# Binder edits against a Rhodospirillales thioesterase domain-containing protein

Target: MAHPTDWTLEHVRRHIEEGLPLVPLFNLEVVEASPERGLLRLNEGAPVRRPGGSVAGPVQFALADVATYALILAVKRDPAAVTVDMAINFLRPAMTLPLLAEATTLRAGRRLFTADVRISEEASGKLVAQATTTYALSDWAGQ

Starting binder: SKYEVTFKDGNERARFVVDPDGDNDKYNVQDAILAAYMFDDYFGDFADEDEDDPYSITIRRIS

Here is the predicted structure of the unmutated complex.
């Protein structure tokens, strides 16, 4: 059982990389997992672009989902939490990499966790997408 | 569990259900996202870059 403050960034990275197949597939990097935010980066090096050069929407969706999961690990220490609802709005074409996804808590309940995720181009700071994510928490949180 | 994937650009452009054979819902969500990724080439032909008509995707667990 994990100590309340003992999910180090290295432990979060390992858990996410080993447990979520899309993370290595799309070359997603956990940058921060703290009570303040889950921060992920989408790097170059994977087939993430559409023919027109923009980053594919579903890849940005994966980025937002994992950023939320990183946040949940930091706030709830619940590795068994699972996504139940996720909606993403694409606001501008994402033309440059890396992208950053910043997940912050909207509501942290006993059974449900809802987050806001903002995705921006790292170099320009332009906001390219926003997602609202809801996870179901498990009974193992805090054990 | 089953997941419903919906693509919109003001209007619904595609909707489908993913019912993965996995026994772990965490993996099943990843399968739903992967299905959306594989479908994106088709949906991309309908994407609208107009600022007034945002493109969106939803994934929702339905069972």
């Amino acid at each position: 059982m994990a100590h309340p403050t003992d999910w180090t960034l290295e432990h979060v990275r390992r858990h996410i990389e080993e447990g979520l197949p899309l993370v290595p597939l799309f070359n997603l990097e956990v940058v921060e997992a703290s009570p303040e935010r889950g921060l992920l980066r989408l790097n170059e090096g994977a087939p993430v672009r559409r023919p027109g050069g923009s980053v594919a929407g579903p890849v940005q969706f994966a980025l937002a989902d994992v950023a939320t999961y990183a946040l949940i690990l930091a706030v709830k220490r619940d590795p068994a939490a699972v996504t139940v609802d996720m909606a993403i709005n694409f606001l501008r074409p994402a033309m440059t990499l890396p992208l950053l996804a910043e997940a912050t808590t909207l509501r942290a309940g006993r059974r449900l966790f809802t987050a806001d995720v903002r995705i921006s181009e790292e170099a320009s700071g332009k906001l390219v997408a926003q997602a609202t994510t809801t996870y179901a928490l498990s009974d193992w949180a805090g054990q | 569990s089953k997941y419903e994937v919906t693509f919109k650009d003001g209007n619904e452009r595609a909707r489908f259900v993913v019912d993965p054979d996995g026994d772990n819902d965490k993996y099943n969500v990843q399968d739903a996202i992967l299905a959306a990724y594989m479908f994106d080439d088709y949906f991309g032909d309908f994407a609208d870059e107009d600022e007034d008509d945002p493109y969106s995707i939803t994934i929702r667990r339905i069972s």

All structures and binding effects here are computed, not measured.

## The binder's helix and paired strand

Does Y3T+Y37K make the starting design a weaker binder?

Result: Yes, far weaker by prediction, so the start remains the parent, the design that receives the next edits. Binder Tyr37 lies against target Phe26 and Val59 and hydrogen-bonds to the Pro47 backbone, while binder Tyr3 only grazes target Thr83. The candidate has no reliable pose. A charged lysine probably suits Tyr37's nonpolar surroundings poorly, though either edit could contribute.

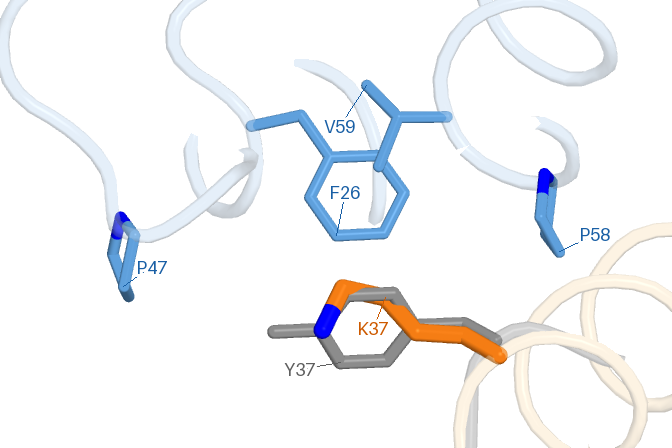
Y37K near target Phe26, Pro47, Pro58 and Val59, with the old side chain gray, the new one orange and target residues blue. The close-ups each come from a single predicted structure, whose polar contacts are dashed; the discussion ignores those that don't recur across predictions.

Does G44E+R61Y make a better binder?

Result: No, predicted binding is about the same, and the parent stays. Binder Glu44 trades glycine's backbone hydrogen bond to target Arg50 for contact with Pro51. Binder Tyr61 keeps arginine's packing and backbone pairing with target Val84, a bond that needs no particular side chain.

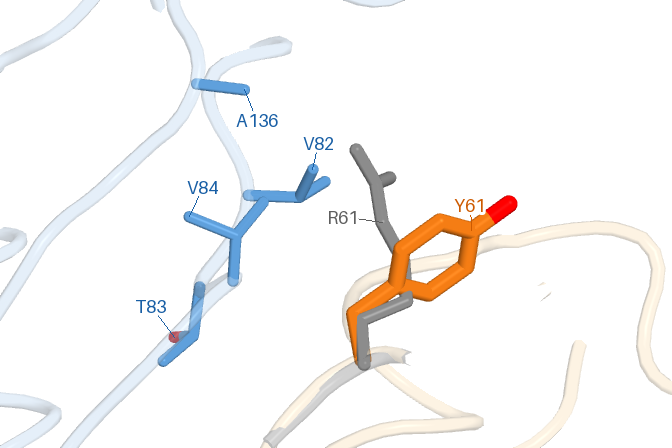
R61Y beside target Val82, Thr83, Val84 and Ala136.

## Around the target's Thr83 and Leu22

Does V29I+E49F tend to improve or spoil binding?

Result: It improves predicted binding, and this candidate becomes the parent. Binder Ile29 rests on target Thr83 as valine did, perhaps filling the space better with its extra carbon. Binder Glu49 only brushed target Pro93, and Phe49 finds no lasting contact in this model. Binder Lys26 also loses a hydrogen bond to the target's Pro79 backbone, so the contacts do not explain the gain.

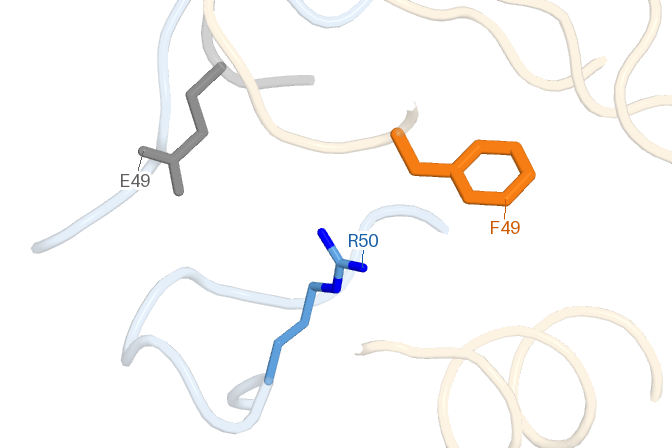
E49F with target Arg50, the old binder superimposed on the new pose.

Up, down or flat: binding after F7L+D25K?

Result: Far down in the prediction, so the parent stays. Binder Phe7 reaches target Pro58, but the smaller leucine makes no stable contact. Binder Lys25 touches target Val82 as aspartate did, with the opposite charge. Contacts with target Pro21, Ala87 and Asn89 disappear and one with Asp85 appears, suggesting a wider shift.

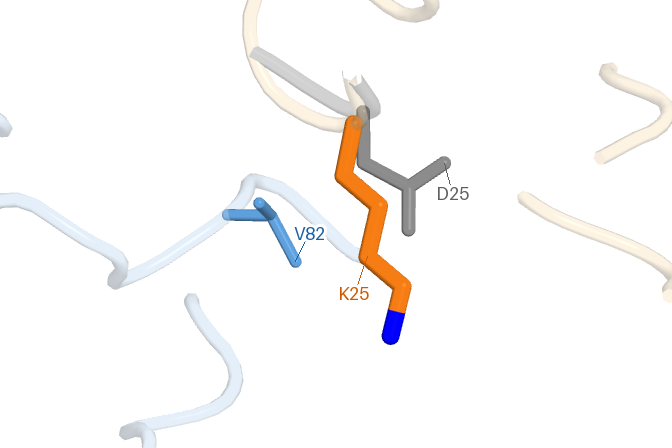
D25K beside target Val82.

Does F7W+Q30I weaken binding?

Result: Yes, greatly, the model predicts, and both edits are dropped. Binder Gln30 sits against target Leu20, Pro21 and Leu22 and hydrogen-bonds to the Leu22 backbone. An isoleucine side chain cannot make that bond, and tryptophan at binder position 7 may be too bulky beside target Pro58. No dependable pose emerges to separate these explanations.

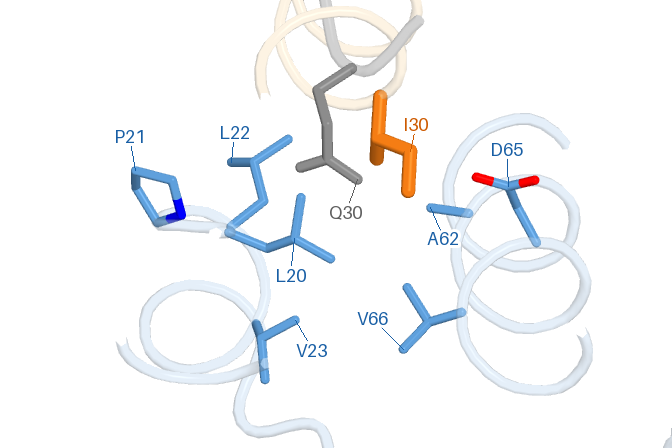
Q30I among target Leu20, Pro21, Leu22 and Asp65.

Does K26F+D40E+T58S make a better binder?

Result: No, a worse one by prediction, and the parent stays. Binder Phe26 keeps lysine's contacts with target Leu20 and Tyr69 and adds Pro79. Binder Glu40 retains the salt bridge to target Arg50 and adds a hydrogen bond to the Gly57 backbone, while binder Ser58 still touches target Ala87. Elsewhere, binder Phe7 leaves target Pro58, binder Gln30 leaves target Pro21, and binder Gly44 loses its bond to target Arg50. These losses may outweigh the local gains.

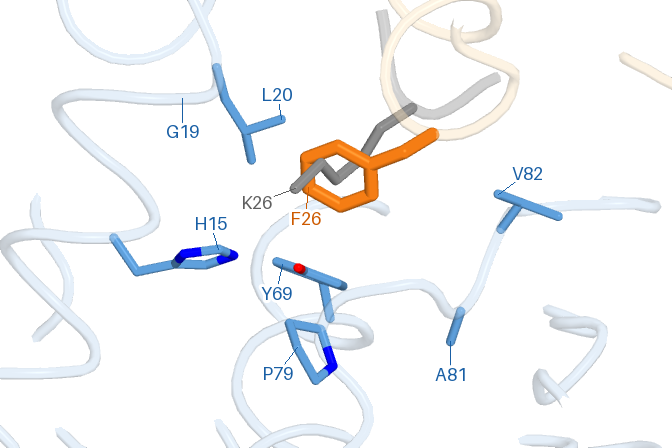
K26F near target Leu20, Tyr69 and Pro79.

## The surface around the target's Pro58

Is Y3H+F7M+I57A likely to help or harm binding?

Result: It does severe harm in the prediction and is discarded, with no trustworthy pose. Binder Ile57 nestles among target Gly57, Pro58, Phe61 and Phe90 while its backbone pairs with Ile88. Alanine would leave much of that hydrophobic space empty. The binder also gives up the rings of Phe7, on target Pro58, and Tyr3, near target Thr83, so the cause may be shared.

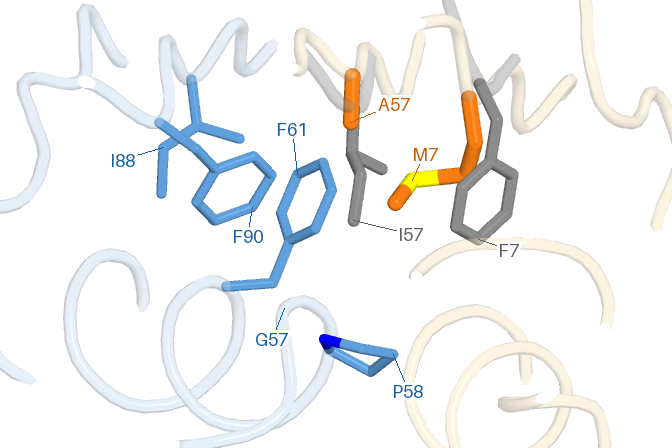
I57A and F7M with target Gly57, Pro58, Phe61, Ile88 and Phe90.

Up, down or flat after Q30R+A36Q?

Result: Predicted binding is sharply down, and the parent stays. Binder Gln30 bonds to the target's Leu22 backbone, and binder Ala36 sits against target Pro58. Both replacements are longer, and arginine adds a charge. Crowding is plausible, but the candidate's pose is too uncertain to show it.

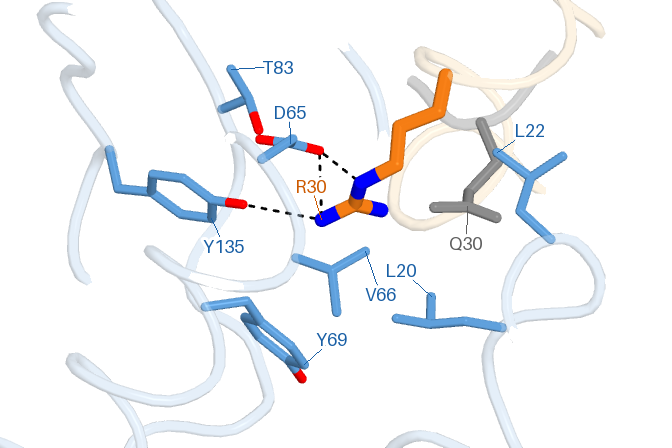
Q30R near target Leu20, Leu22, Asp65 and Tyr69.

Does D45Q+Y55F make a weaker binder?

Result: No, computed binding is essentially unchanged, and neither edit is kept. Binder position 45 only skims target Arg50 either way. Binder Phe55 preserves tyrosine's packing and backbone pairing with target Phe90, so the hydroxyl seems dispensable in this parent. Binder Thr58 loses contact with target Ala87.

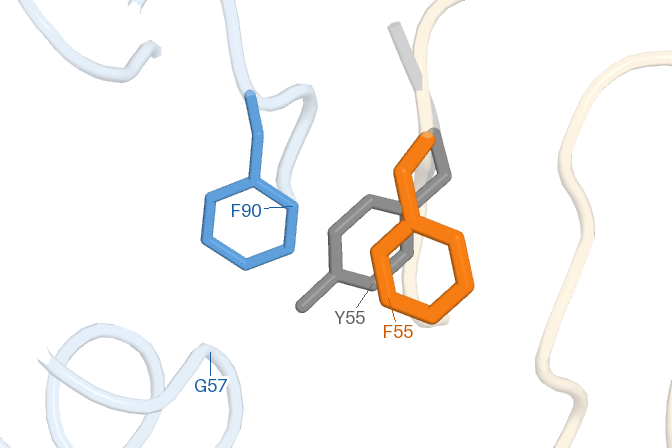
Y55F beside target Gly57 and Phe90.

Does L34I+F43G make a better binder?

Result: No, it is predicted to be worse, so the parent stays. Binder Ile34 extends leucine's contact with target Leu22 to Phe26 and Pro58. Binder Gly43 gives up phenylalanine's faint touch on target Arg50, and other binder residues lose contacts with target Pro21, Pro58 and Val82. Glycine is flexible and may loosen the helix enough to cancel any added packing.

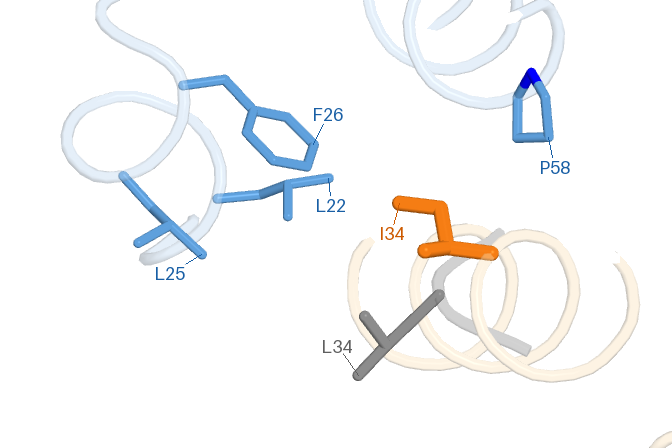
L34I among target Leu22, Leu25, Phe26 and Pro58.

## The target's Leu22 and Phe90 patches

Would K26F+Y27T+Q30E tend to strengthen or weaken binding?

Result: It strengthens predicted binding, giving a new parent. Binder Phe26 moves from lysine's place on target Leu20 and Tyr69 onto Pro21 and Leu22, a nonpolar surface suited to a ring. Binder Thr27 largely vacates tyrosine's place on target Gly19 and Pro21. Binder Glu30, shaped like glutamine, keeps the bond to the target's Leu22 backbone. Binder Tyr3 gains a hydrogen bond to the target's Thr83 backbone, while contacts with target Asp65, Val82 and Ala87 lapse. K26F sat differently in an earlier, weaker candidate, so the smaller Thr27 may be making room for it.

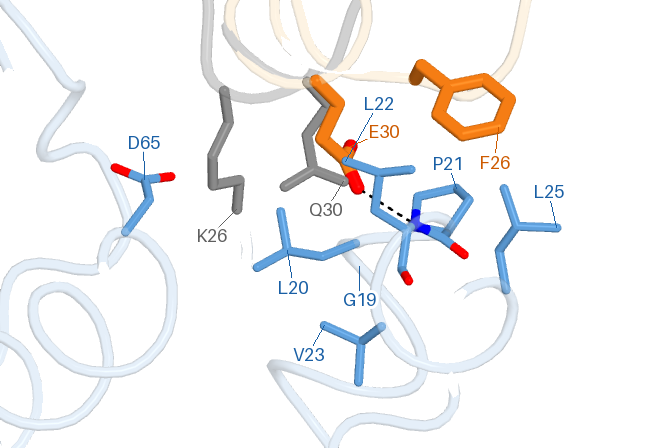
Q30E and K26F near target Leu20, Pro21 and Leu22.

Up, down or flat: binding after F7A+P54D+I57V?

Result: Far down by prediction, with no credible pose, and the parent stays. Binder Val57 offers one carbon less than isoleucine to target Pro58, Phe61 and Phe90. Binder Ala7 removes a ring from target Pro58, and Asp54 replaces a rigid proline that just reaches target Phe90. Lost hydrophobic bulk is a likely cause, though no edit is isolated.

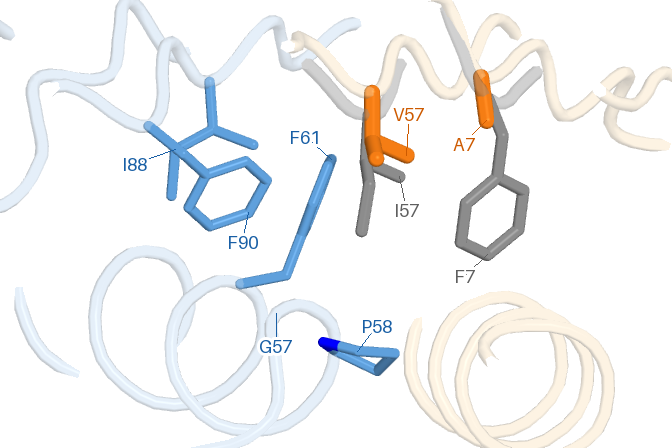
I57V and F7A with target Gly57, Pro58, Phe61, Ile88 and Phe90.

Does A32V+F49Y+Y55V weaken binding?

Result: Yes, heavily in the prediction, and the edits are dropped. In this parent, binder Phe49 lies on target Leu91, Arg92 and Pro93, binder Tyr55 lies on target Phe90, and binder Ala32 has no regular target contact. The candidate yields no reliable pose. Since phenylalanine was tolerated at 55, losing that ring is a reasonable suspect, although the added hydroxyl at 49 or bulk at 32 could matter.

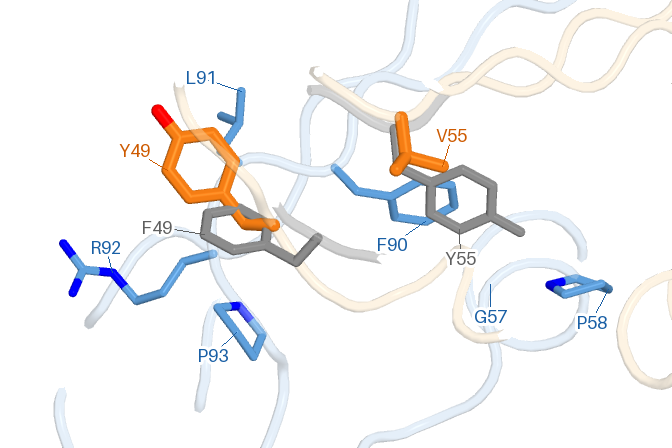
F49Y and Y55V near target Phe90, Leu91, Arg92 and Pro93.

## Along the binder's helix

Does D25Q+L34F make a better binder?

Result: No, predicted binding is worse, and the parent stays. Binder position 25 barely reaches target Pro21 before or after. Binder Phe34 keeps leucine's contact with target Leu22 and adds Leu25, while binder Phe49 gains target Phe90. The contacts do not account for the decline.

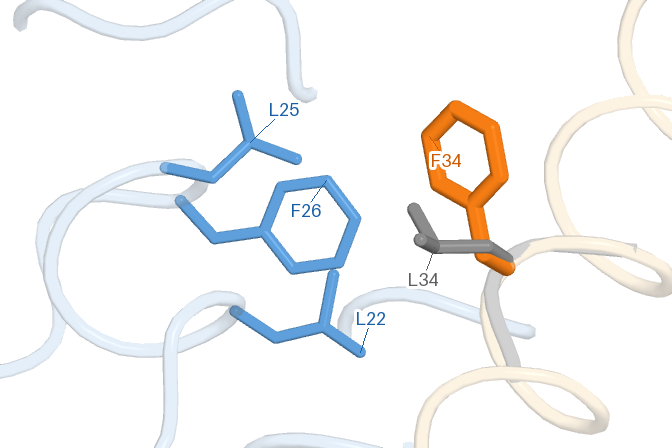
L34F beside target Leu22, Leu25 and Phe26.

Does N28P+D40E+D41K tend to improve or spoil binding?

Result: It improves computed binding, and all three edits are kept. Binder Glu40, one carbon longer than aspartate, holds the salt bridge to target Arg50 and the packing on Pro58 while reaching the Gly57 backbone. Binder Tyr55 also gains a hydrogen bond to that backbone. Binder positions 28 and 41 make no persistent target contact before or after, though proline may steady the start of the helix. Glu40 formed the same bonds in an earlier, weaker candidate, so they alone do not ensure a gain.

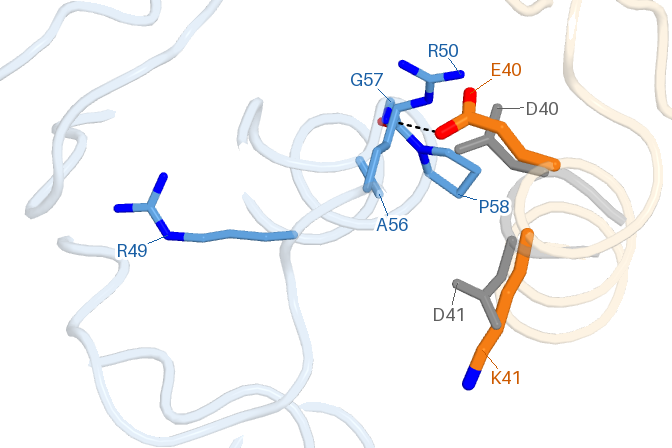
D40E and D41K near target Arg49, Arg50, Gly57 and Pro58.

Up, down or flat after Y3E+A36H+A47V?

Result: Steeply down in the prediction, with no dependable pose, so the parent stays. The edits remove binder Tyr3, which packs on target Thr83 and bonds to its backbone, and enlarge binder Ala47, which only grazes target Arg50. Histidine, like glutamine before it, may be too large for binder Ala36's place against target Pro58.

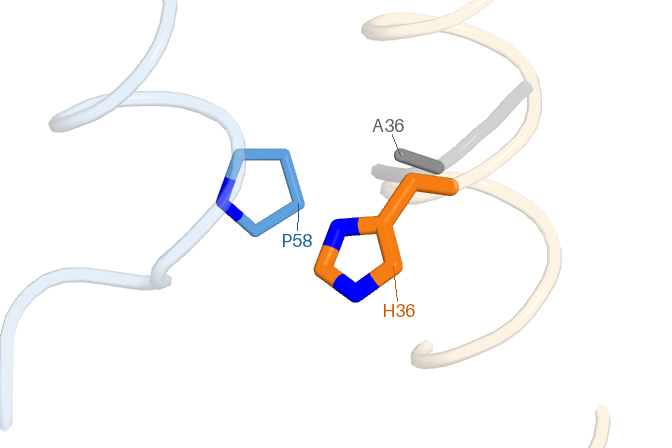
A36H beside target Pro58.

## What this target wants from a binder

The best design carries K26F+Y27T+N28P+V29I+Q30E+D40E+D41K+E49F. It is predicted to bind far better than the start, with a confidently modelled interface.

Final binder: SKYEVTFKDGNERARFVVDPDGDNDFTPIEDAILAAYMFEKYFGDFADFDEDDPYSITIRRIS

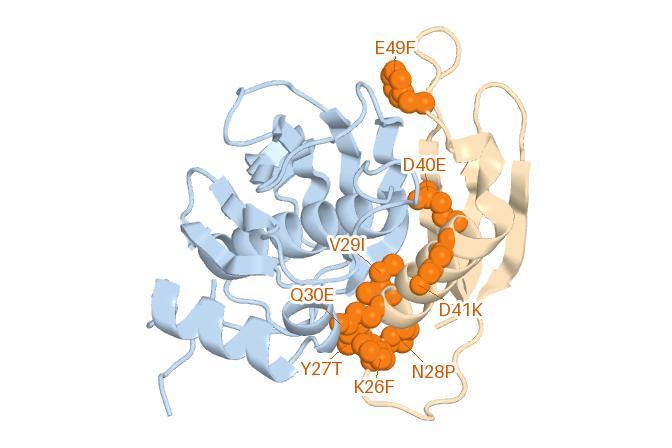
The final complex, with the target pale blue, the binder pale orange and side chains that differ from the start as orange spheres.

The predictions favor a binder strand whose residues 55, 57, 59 and 61 pair through their backbones with target Phe90, Ile88, Met86 and Val84. They favor an aromatic ring at binder position 55 and isoleucine at 57, with binder Ile59 also covering target Phe61. Position 61 tolerates arginine or tyrosine.

In and beside the helix, they favor nonpolar binder residues Phe26, Ile33 and Leu34 on target Leu22, with a small neighbor at 27 and a glutamine-shaped hydrogen-bonding residue at 30. Binder Ile29 and Tyr3 meet target Thr83, binder Tyr37 covers target Phe26 and Val59, and binder Phe49 lies along target Leu91 to Pro93. Target Arg50 pairs with acidic side chains, here binder Glu40 and Asp48.

The predictions argue against enlarging binder Ala36, shrinking Ile57, putting glycine at 43, or replacing the rings of Tyr3, Tyr37 and Tyr55 with small or charged groups. Every candidate that replaces binder Phe7 also fares far worse, although that residue makes no steady target contact in the final model. Because the edits come in groups, each preference is an inference, and extra contacts alone do not guarantee better predicted binding.